The starting design is a nanobody set against a Mor transcription activator domain-containing protein from Enterococcus, which it meets with both its CDR loops and its framework.

Target sequence: MAYQNAFELLPEEIVKEIQKYVNSTILYIPKRSTERLPWGSKTASKELLRQRNQQIYQEYQLGKSTRELAGSYYMDIKSIQRIIRTIKKQC

Starting nanobody: QVQLVESGGGLVQAGGSLRLSCAASGSGRIELLIGWYRQAPGKQRELVAAILLGGQTFYGDFVKGRFTISRGNAKNTVYLQMNSLSVEDTAVYYCAALVLDEFGDYYMYWGQGTQVTVSS

Predicted complex (target, then binder):
């Protein structure tokens, strides 16, 4: 199910509460960067996640294990593995 | 992938109670919402109850205090306690979870549904 369909099934007030949490929480700050996108943009969190994921992949290519990356980024190993797998496919 | 398994449905007399359970399993994605929808024949699927990441709960207007959603303690389990049931509550009840993945994409996952039938 596409993410747009999921929001179509939720009352507007619940969607607003969900968006408030996502917009106010920086869940995936890249370890090597403290720069942040402007608040209020729906694409800002996704851009920060993309930057973090690219940094994870770069560190993996330089020899870090998925276990080391999970520790460094405070993520579970399966999420690290999915990031690496997905970026490899995008080449 | 998040998998959702419902249980607890069945036949109950009007005025009675049922407790639905939903067991969620899957990798470490963020569950922004987990809750219950229902669908009666010929009707649109409608939100019954939801619990958000911060613990805030929402109920459909028709619930009128009769149902309570809660989480299990150390488990990925969500319960729907349904009291004072009426024939109008007869429907298939679906567990649902809205998930934010590590790429920032939203997904709604659904269980298979469990039938609740209220007899007069």

Residues are numbered sequentially along each chain, not by an antibody scheme. The binder's Leu32, Leu52, Leu98, Tyr106 and Met108 cover a largely hydrophobic target surface that includes Phe7, Leu10, Ile18 and Val22. Framework residues Tyr37, Leu47 and Trp110 meet the target loop at Leu9 and Pro11, while Glu102 in CDR3 forms a salt bridge with target Arg82.

All structures and effects here come from comparing computer predictions, not from measurements. Each variant is made from the working design, the best so far, and judged against it.

Is the Phe103 to Asp variant predicted to be a stronger or weaker binder than the starting design?

Result: Weaker. Phe103 in CDR3 rests against the target's Ile83 and Thr86. The variant cannot be placed reliably, but a short, charged side chain is probably a poor substitute for the ring on that patch.

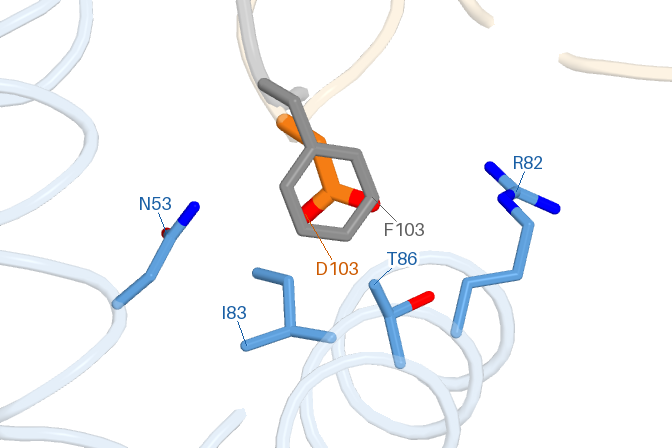
Phe103 to Asp, overlaid on the earlier pose, with the old side chain gray, the new one orange and target residues, including Ile83 and Thr86, blue. Each close-up shows one of several predicted models, with close polar atoms joined by dashes; the text counts only contacts that most of the models share.

Should the Leu98 to Thr variant be expected to bind more or less avidly?

Result: Less avidly. Leu98 in CDR3 touches the target's Ile18. Threonine is shorter and more polar, so it may cover that hydrophobic spot poorly, though there is no dependable pose to confirm this.

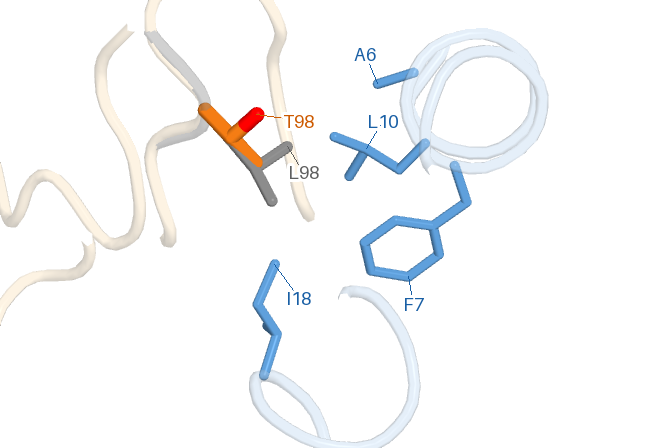
Leu98 to Thr, overlaid on the earlier pose, near target Phe7, Leu10 and Ile18.

How is predicted binding affected by Leu32 to Gln, Gly104 to His and Tyr106 to Arg?

Result: Negatively. The binder's Leu32 and Tyr106 together cover target Tyr3, Phe7, Ile18 and Val22, while Gly104 only grazes the target. The variant's placement is uncertain. Polar replacements plausibly suit that surface badly, but no single mutation can be blamed.

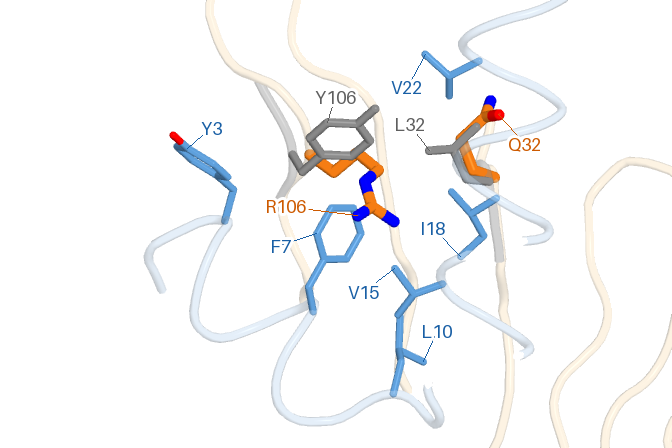
Tyr106 to Arg and Leu32 to Gln, overlaid on the earlier pose, near target Phe7, Ile18 and Val22.

Good or bad for predicted binding: Arg29 to Gly, Glu31 to Val and Phe103 to Asp?

Result: Very good, and this becomes the working design. In CDR1, Arg29 sits near the target's like-charged Arg82, and Glu31 has no steady partner. After mutation the pose shifts: Gly29 hydrogen-bonds through its backbone to target Arg52, Val31 meets target Tyr74, and the Asp103 backbone bonds to target Lys42.

The binder's Gly26 also gains backbone bonds with target Tyr74 and Asp76, and Gly28 with target Arg52, while Glu102 lets go of target Arg52, Asn53 and Ile83. Since Asp103 alone is unfavorable, the CDR1 mutations probably matter, perhaps by easing repulsion and letting the loop settle, but their shares cannot be separated.

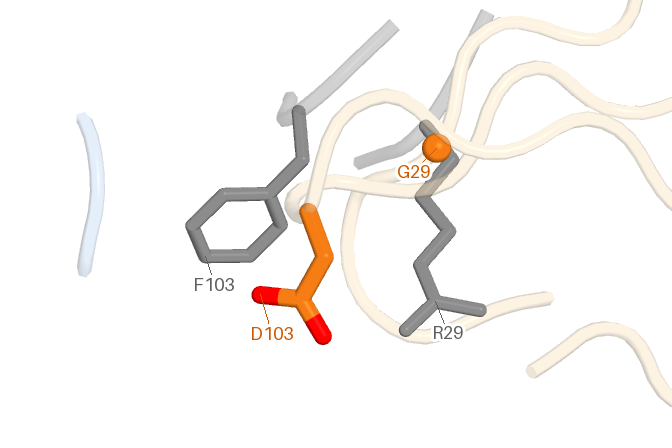
Phe103 to Asp and Arg29 to Gly, with the old binder laid onto the new pose.

With Val31 to Met, Asp103 to Asn and Gly104 to Asp, would the modelled complex be more or less stable?

Result: Much less stable. These mutations alter Val31's fit against target Tyr74 and the CDR3 stretch beside target Lys42 and Ser45. Methionine may be too long for its spot, but without a trustworthy pose the cause stays open.

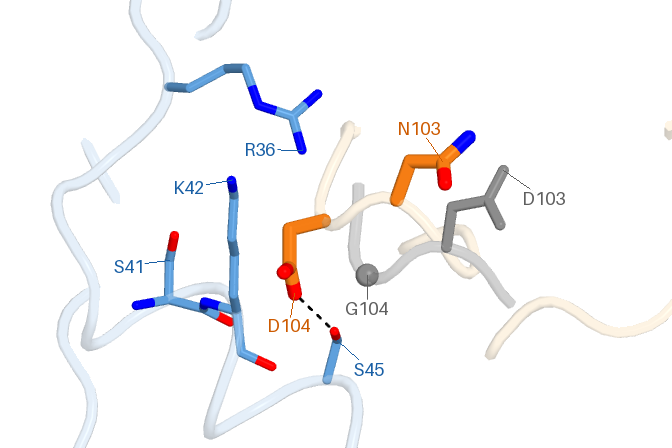
Gly104 to Asp and Asp103 to Asn, near target Lys42 and Ser45.

Is the Leu32 to Phe variant a stronger or weaker binder in the prediction?

Result: Neither, it is about on par, so Leu32 stays. The ring keeps leucine's contacts with target Ile18 and Val22 and adds Tyr21. However, binder Leu33 leaves target Ile18, and binder Tyr106 loses a hydrogen bond to target Ser45. Gains and losses seem to cancel.

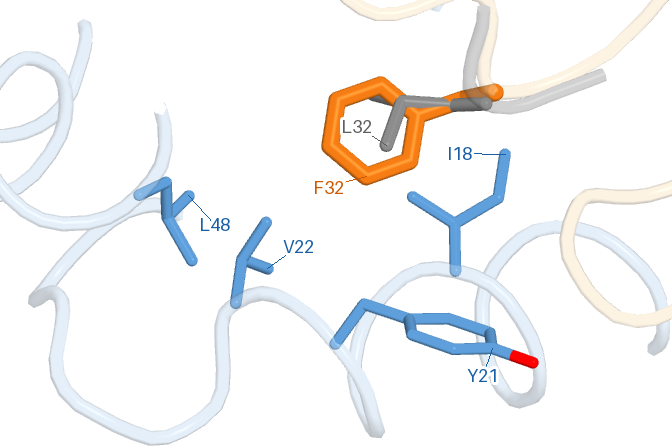
Leu32 to Phe, beside target Ile18, Tyr21 and Val22.

Is the Gly104 to Lys variant predicted to bind less or more avidly?

Result: More avidly, and Lys104 is carried forward. Where glycine only brushes the target helix, lysine lies against its Ser45 and Lys46 and makes a backbone hydrogen bond to Ser45. Beside a target lysine, the benefit probably comes from the long hydrocarbon stem and the backbone bond rather than the charge. Elsewhere, binder Leu33 picks up target Leu10, while some packing on target Ile18 and Val22 is lost.

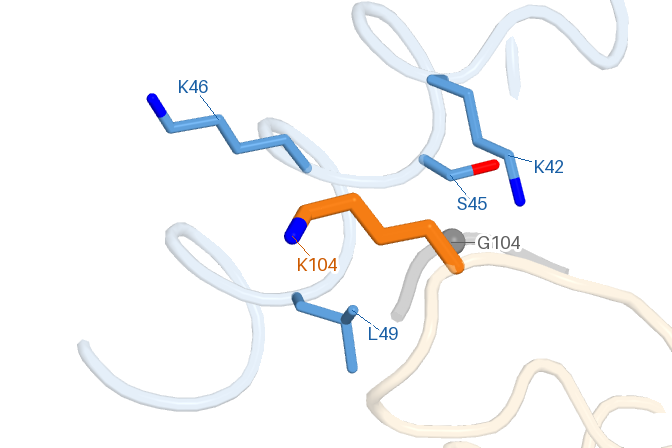
Gly104 to Lys, beside target Lys42, Ser45, Lys46 and Leu49.

How do Leu52 to Phe, Leu98 to Ile and Tyr107 to Phe affect computed binding?

Result: Very negatively. Leu52 in CDR2 lies against target Ile14 and Glu17, Leu98 now sits on target Ala6 and Phe7, and Tyr107 hardly reaches the target. No convincing pose emerges. Shape may matter as much as hydrophobicity at the leucines, although these mutations are not tested separately.

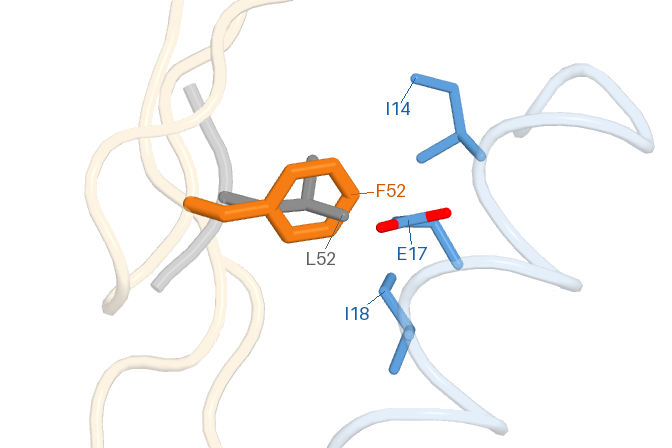
Leu52 to Phe, near target Ile14, Glu17 and Ile18.

Good or bad for modelled binding: Lys104 to Trp?

Result: Very bad. Tryptophan spreads across target residues including Val22, Trp39, Ser45 and Leu48, and binder Asp101 gains a backbone bond to target Ser45. But lysine's own backbone bond disappears, binder Leu100 loses target Ser45 and Leu48, and binder Leu33 loses target Leu10. The bulky ring appears to win its contacts by displacing better ones.

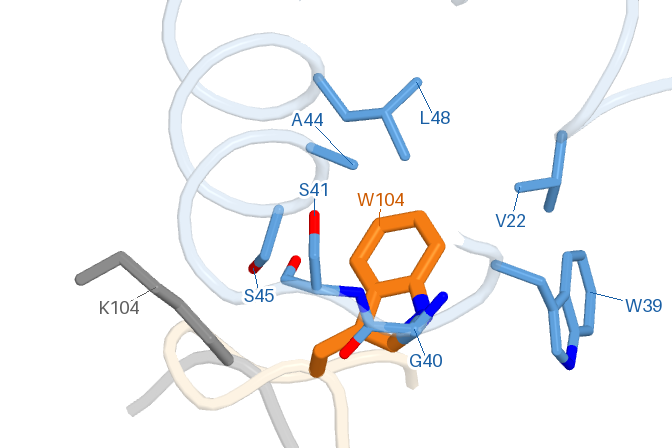
Lys104 to Trp, among target Val22, Trp39, Ser45 and Leu48.

If Tyr107 to Asn went into the binder, would the predicted complex be more or less stable?

Result: More stable, and Asn107 joins the working design. Both side chains merely skim the target's Ala6 from CDR3, so the contacts do not explain the gain.

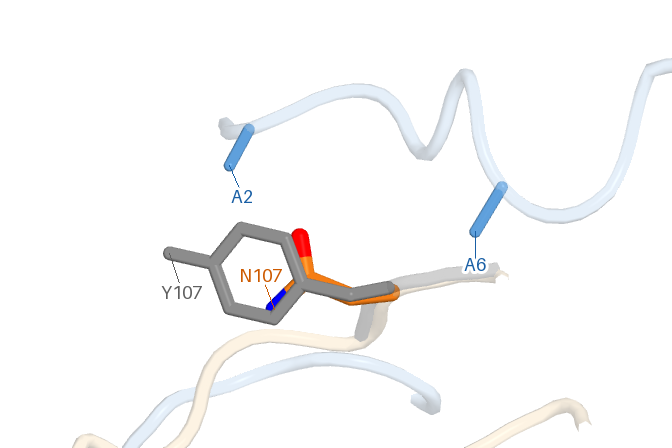
Tyr107 to Asn, near target Ala2 and Ala6.

Is the Asp105 to Gln variant expected to be a stronger or weaker binder?

Result: Neither, and Asp105 is kept. Aspartate forms a salt bridge with target Lys42, whereas glutamine finds no lasting partner. Binder Lys75 also ceases to sit near the like-charged target Lys64. That relief may offset the loss, or the bridge may contribute little.

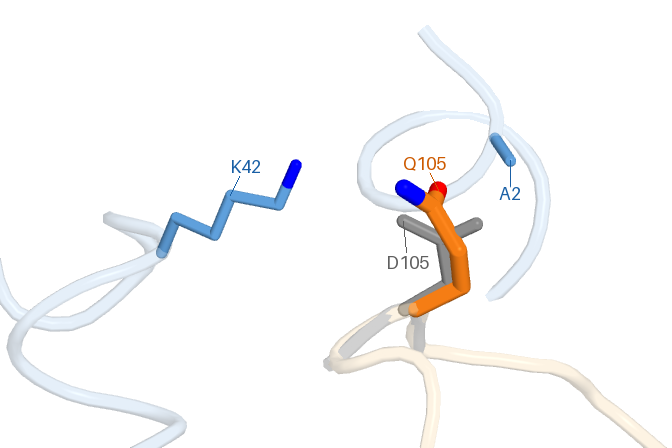
Asp105 to Gln, near target Ala2 and Lys42.

Does the Val31 to Leu variant bind less or more avidly in the prediction?

Result: Far less avidly. Leucine still touches target Tyr74, as valine does, but binder Gly26 loses its backbone hydrogen bond to that tyrosine. The extra carbon may push CDR1 out of place. The loss of repulsion between binder Lys75 and target Lys64 evidently does not compensate.

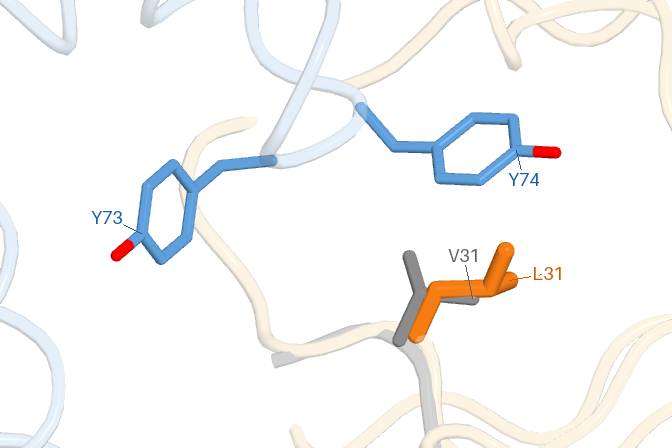
Val31 to Leu, beside target Tyr73 and Tyr74.

How is modelled binding affected by Leu32 to Met, Asp105 to Trp and Met108 to Ser?

Result: Very negatively. The pose shifts, and position 32 trades target Tyr21 for glancing contact with Ile18 and Val22. Trp105 reaches target Leu37 in place of the salt bridge, and Ser108 bonds to target Asn5 and Ala6, where methionine covers Leu10.

In the framework, Tyr37 moves its hydrogen bond from target Leu9 to Ala6, and Ala24 leaves target Tyr74. The combination seems to pull the binder off its seat, with no single culprit identifiable.

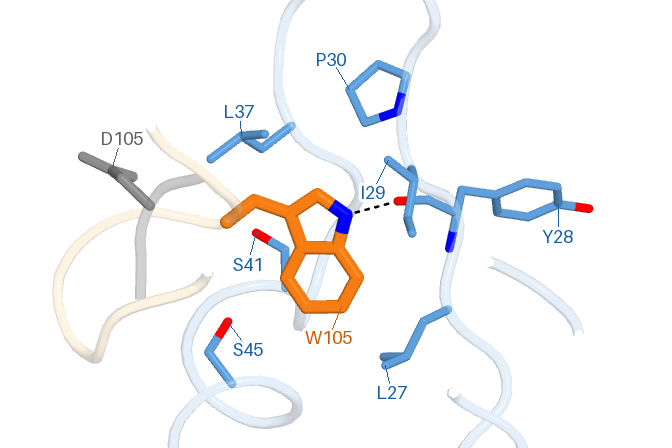
Asp105 to Trp, with the old binder laid onto the new pose, near target Leu37, Ser41 and Ser45.

Good or bad for computed binding: Gly26 to Arg, Gly28 to Arg and Gly29 to Arg?

Result: Very bad. These glycines make CDR1's backbone bonds to target Arg52, Tyr74 and Asp76, and the variant finds no reliable placement. Arginines probably crowd this close approach while bringing positive charge toward the target's Arg52 and Arg82.

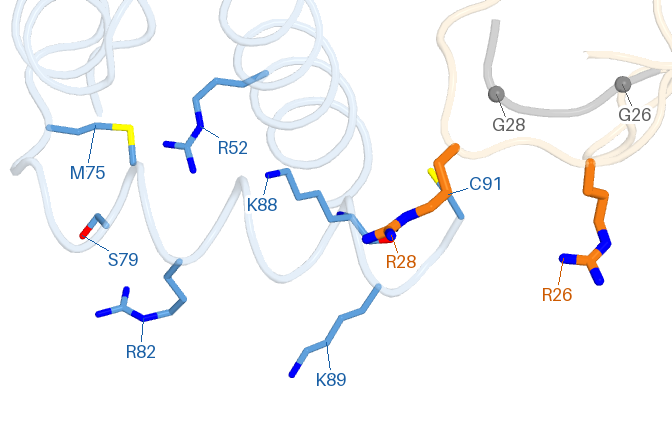
Gly28 to Arg and Gly26 to Arg, near target Arg52, Met75, Ser79 and Arg82.

Would Val31 to Trp, Leu53 to Trp and Asp103 to Tyr make the predicted complex more or less stable?

Result: Much less stable. Val31 rests on target Tyr74, Leu53 in CDR2 on target Tyr21, and Asp103 just reaches target Lys42. The new pose is too uncertain to read. Excess bulk is a reasonable guess, consistent with leucine's effect at position 31.

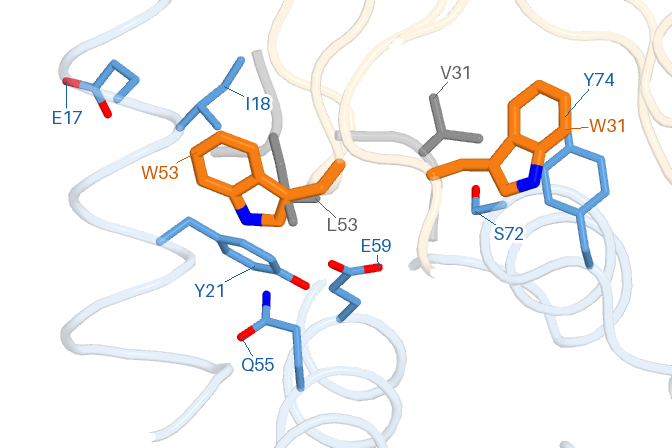
Leu53 to Trp and Val31 to Trp, near target Glu17, Tyr21 and Tyr74.

Is the Tyr106 to Phe variant predicted to be a stronger or weaker binder?

Result: Much weaker. Tyrosine lies against target Phe7; phenylalanine keeps that contact and adds target Tyr3, Trp39 and Gly40. Binder Ser27 and Glu102 gain contacts too, but binder Leu33, Leu98 and Lys104 lose target Leu10, Ala6 and Lys46, respectively. Without its hydroxyl the ring may settle differently and disturb its neighbors, though the contacts hardly explain so large a drop.

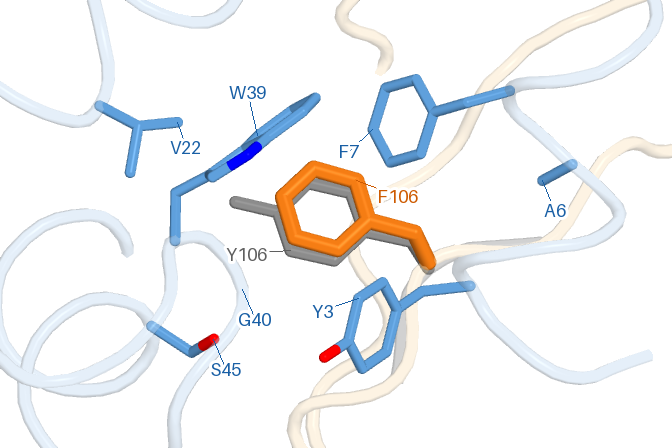
Tyr106 to Phe, among target Tyr3, Phe7, Trp39 and Gly40.

The best design overall carries Arg29 to Gly, Glu31 to Val, Phe103 to Asp, Gly104 to Lys and Tyr107 to Asn. It ranks far above the start, and its interface is predicted with moderate confidence.

Final sequence: QVQLVESGGGLVQAGGSLRLSCAASGSGGIVLLIGWYRQAPGKQRELVAAILLGGQTFYGDFVKGRFTISRGNAKNTVYLQMNSLSVEDTAVYYCAALVLDEDKDYNMYWGQGTQVTVSS

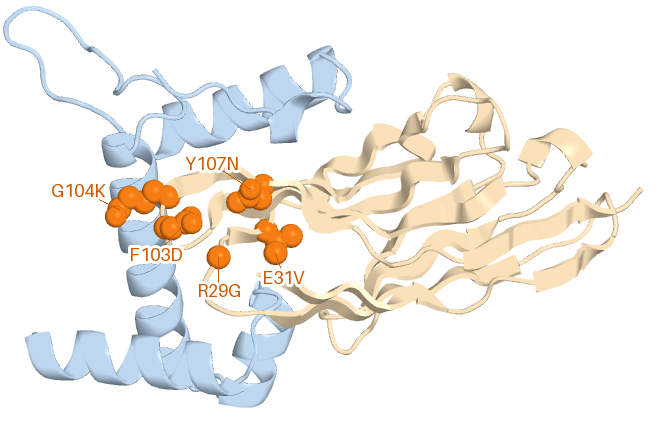
The whole final complex, with the target pale blue, the binder pale orange and side chains that differ from the start as orange spheres.

Against this target, the predictions favor a compact CDR1: glycines at 26, 28 and 29 offering backbone bonds to target Arg52, Tyr74 and Asp76, and a small valine at 31 against target Tyr74. They favor keeping leucines at 52, 53 and 98, leucine or phenylalanine at 32, tyrosine at 106 and methionine at 108 over the target's hydrophobic N-terminal region, with framework Tyr37 and Trp110 on target Leu9.

In CDR3, they prefer a long, slender lysine at 104 and asparagine over tyrosine at 107. Glu102 retains its salt bridge to target Arg82, while the one from binder Asp105 appears dispensable. They disfavor arginines in the CDR1 glycine stretch, extra bulk at 31, threonine at 98, tryptophan at 104 and loss of the hydroxyl at 106, even where a replacement touches more of the target.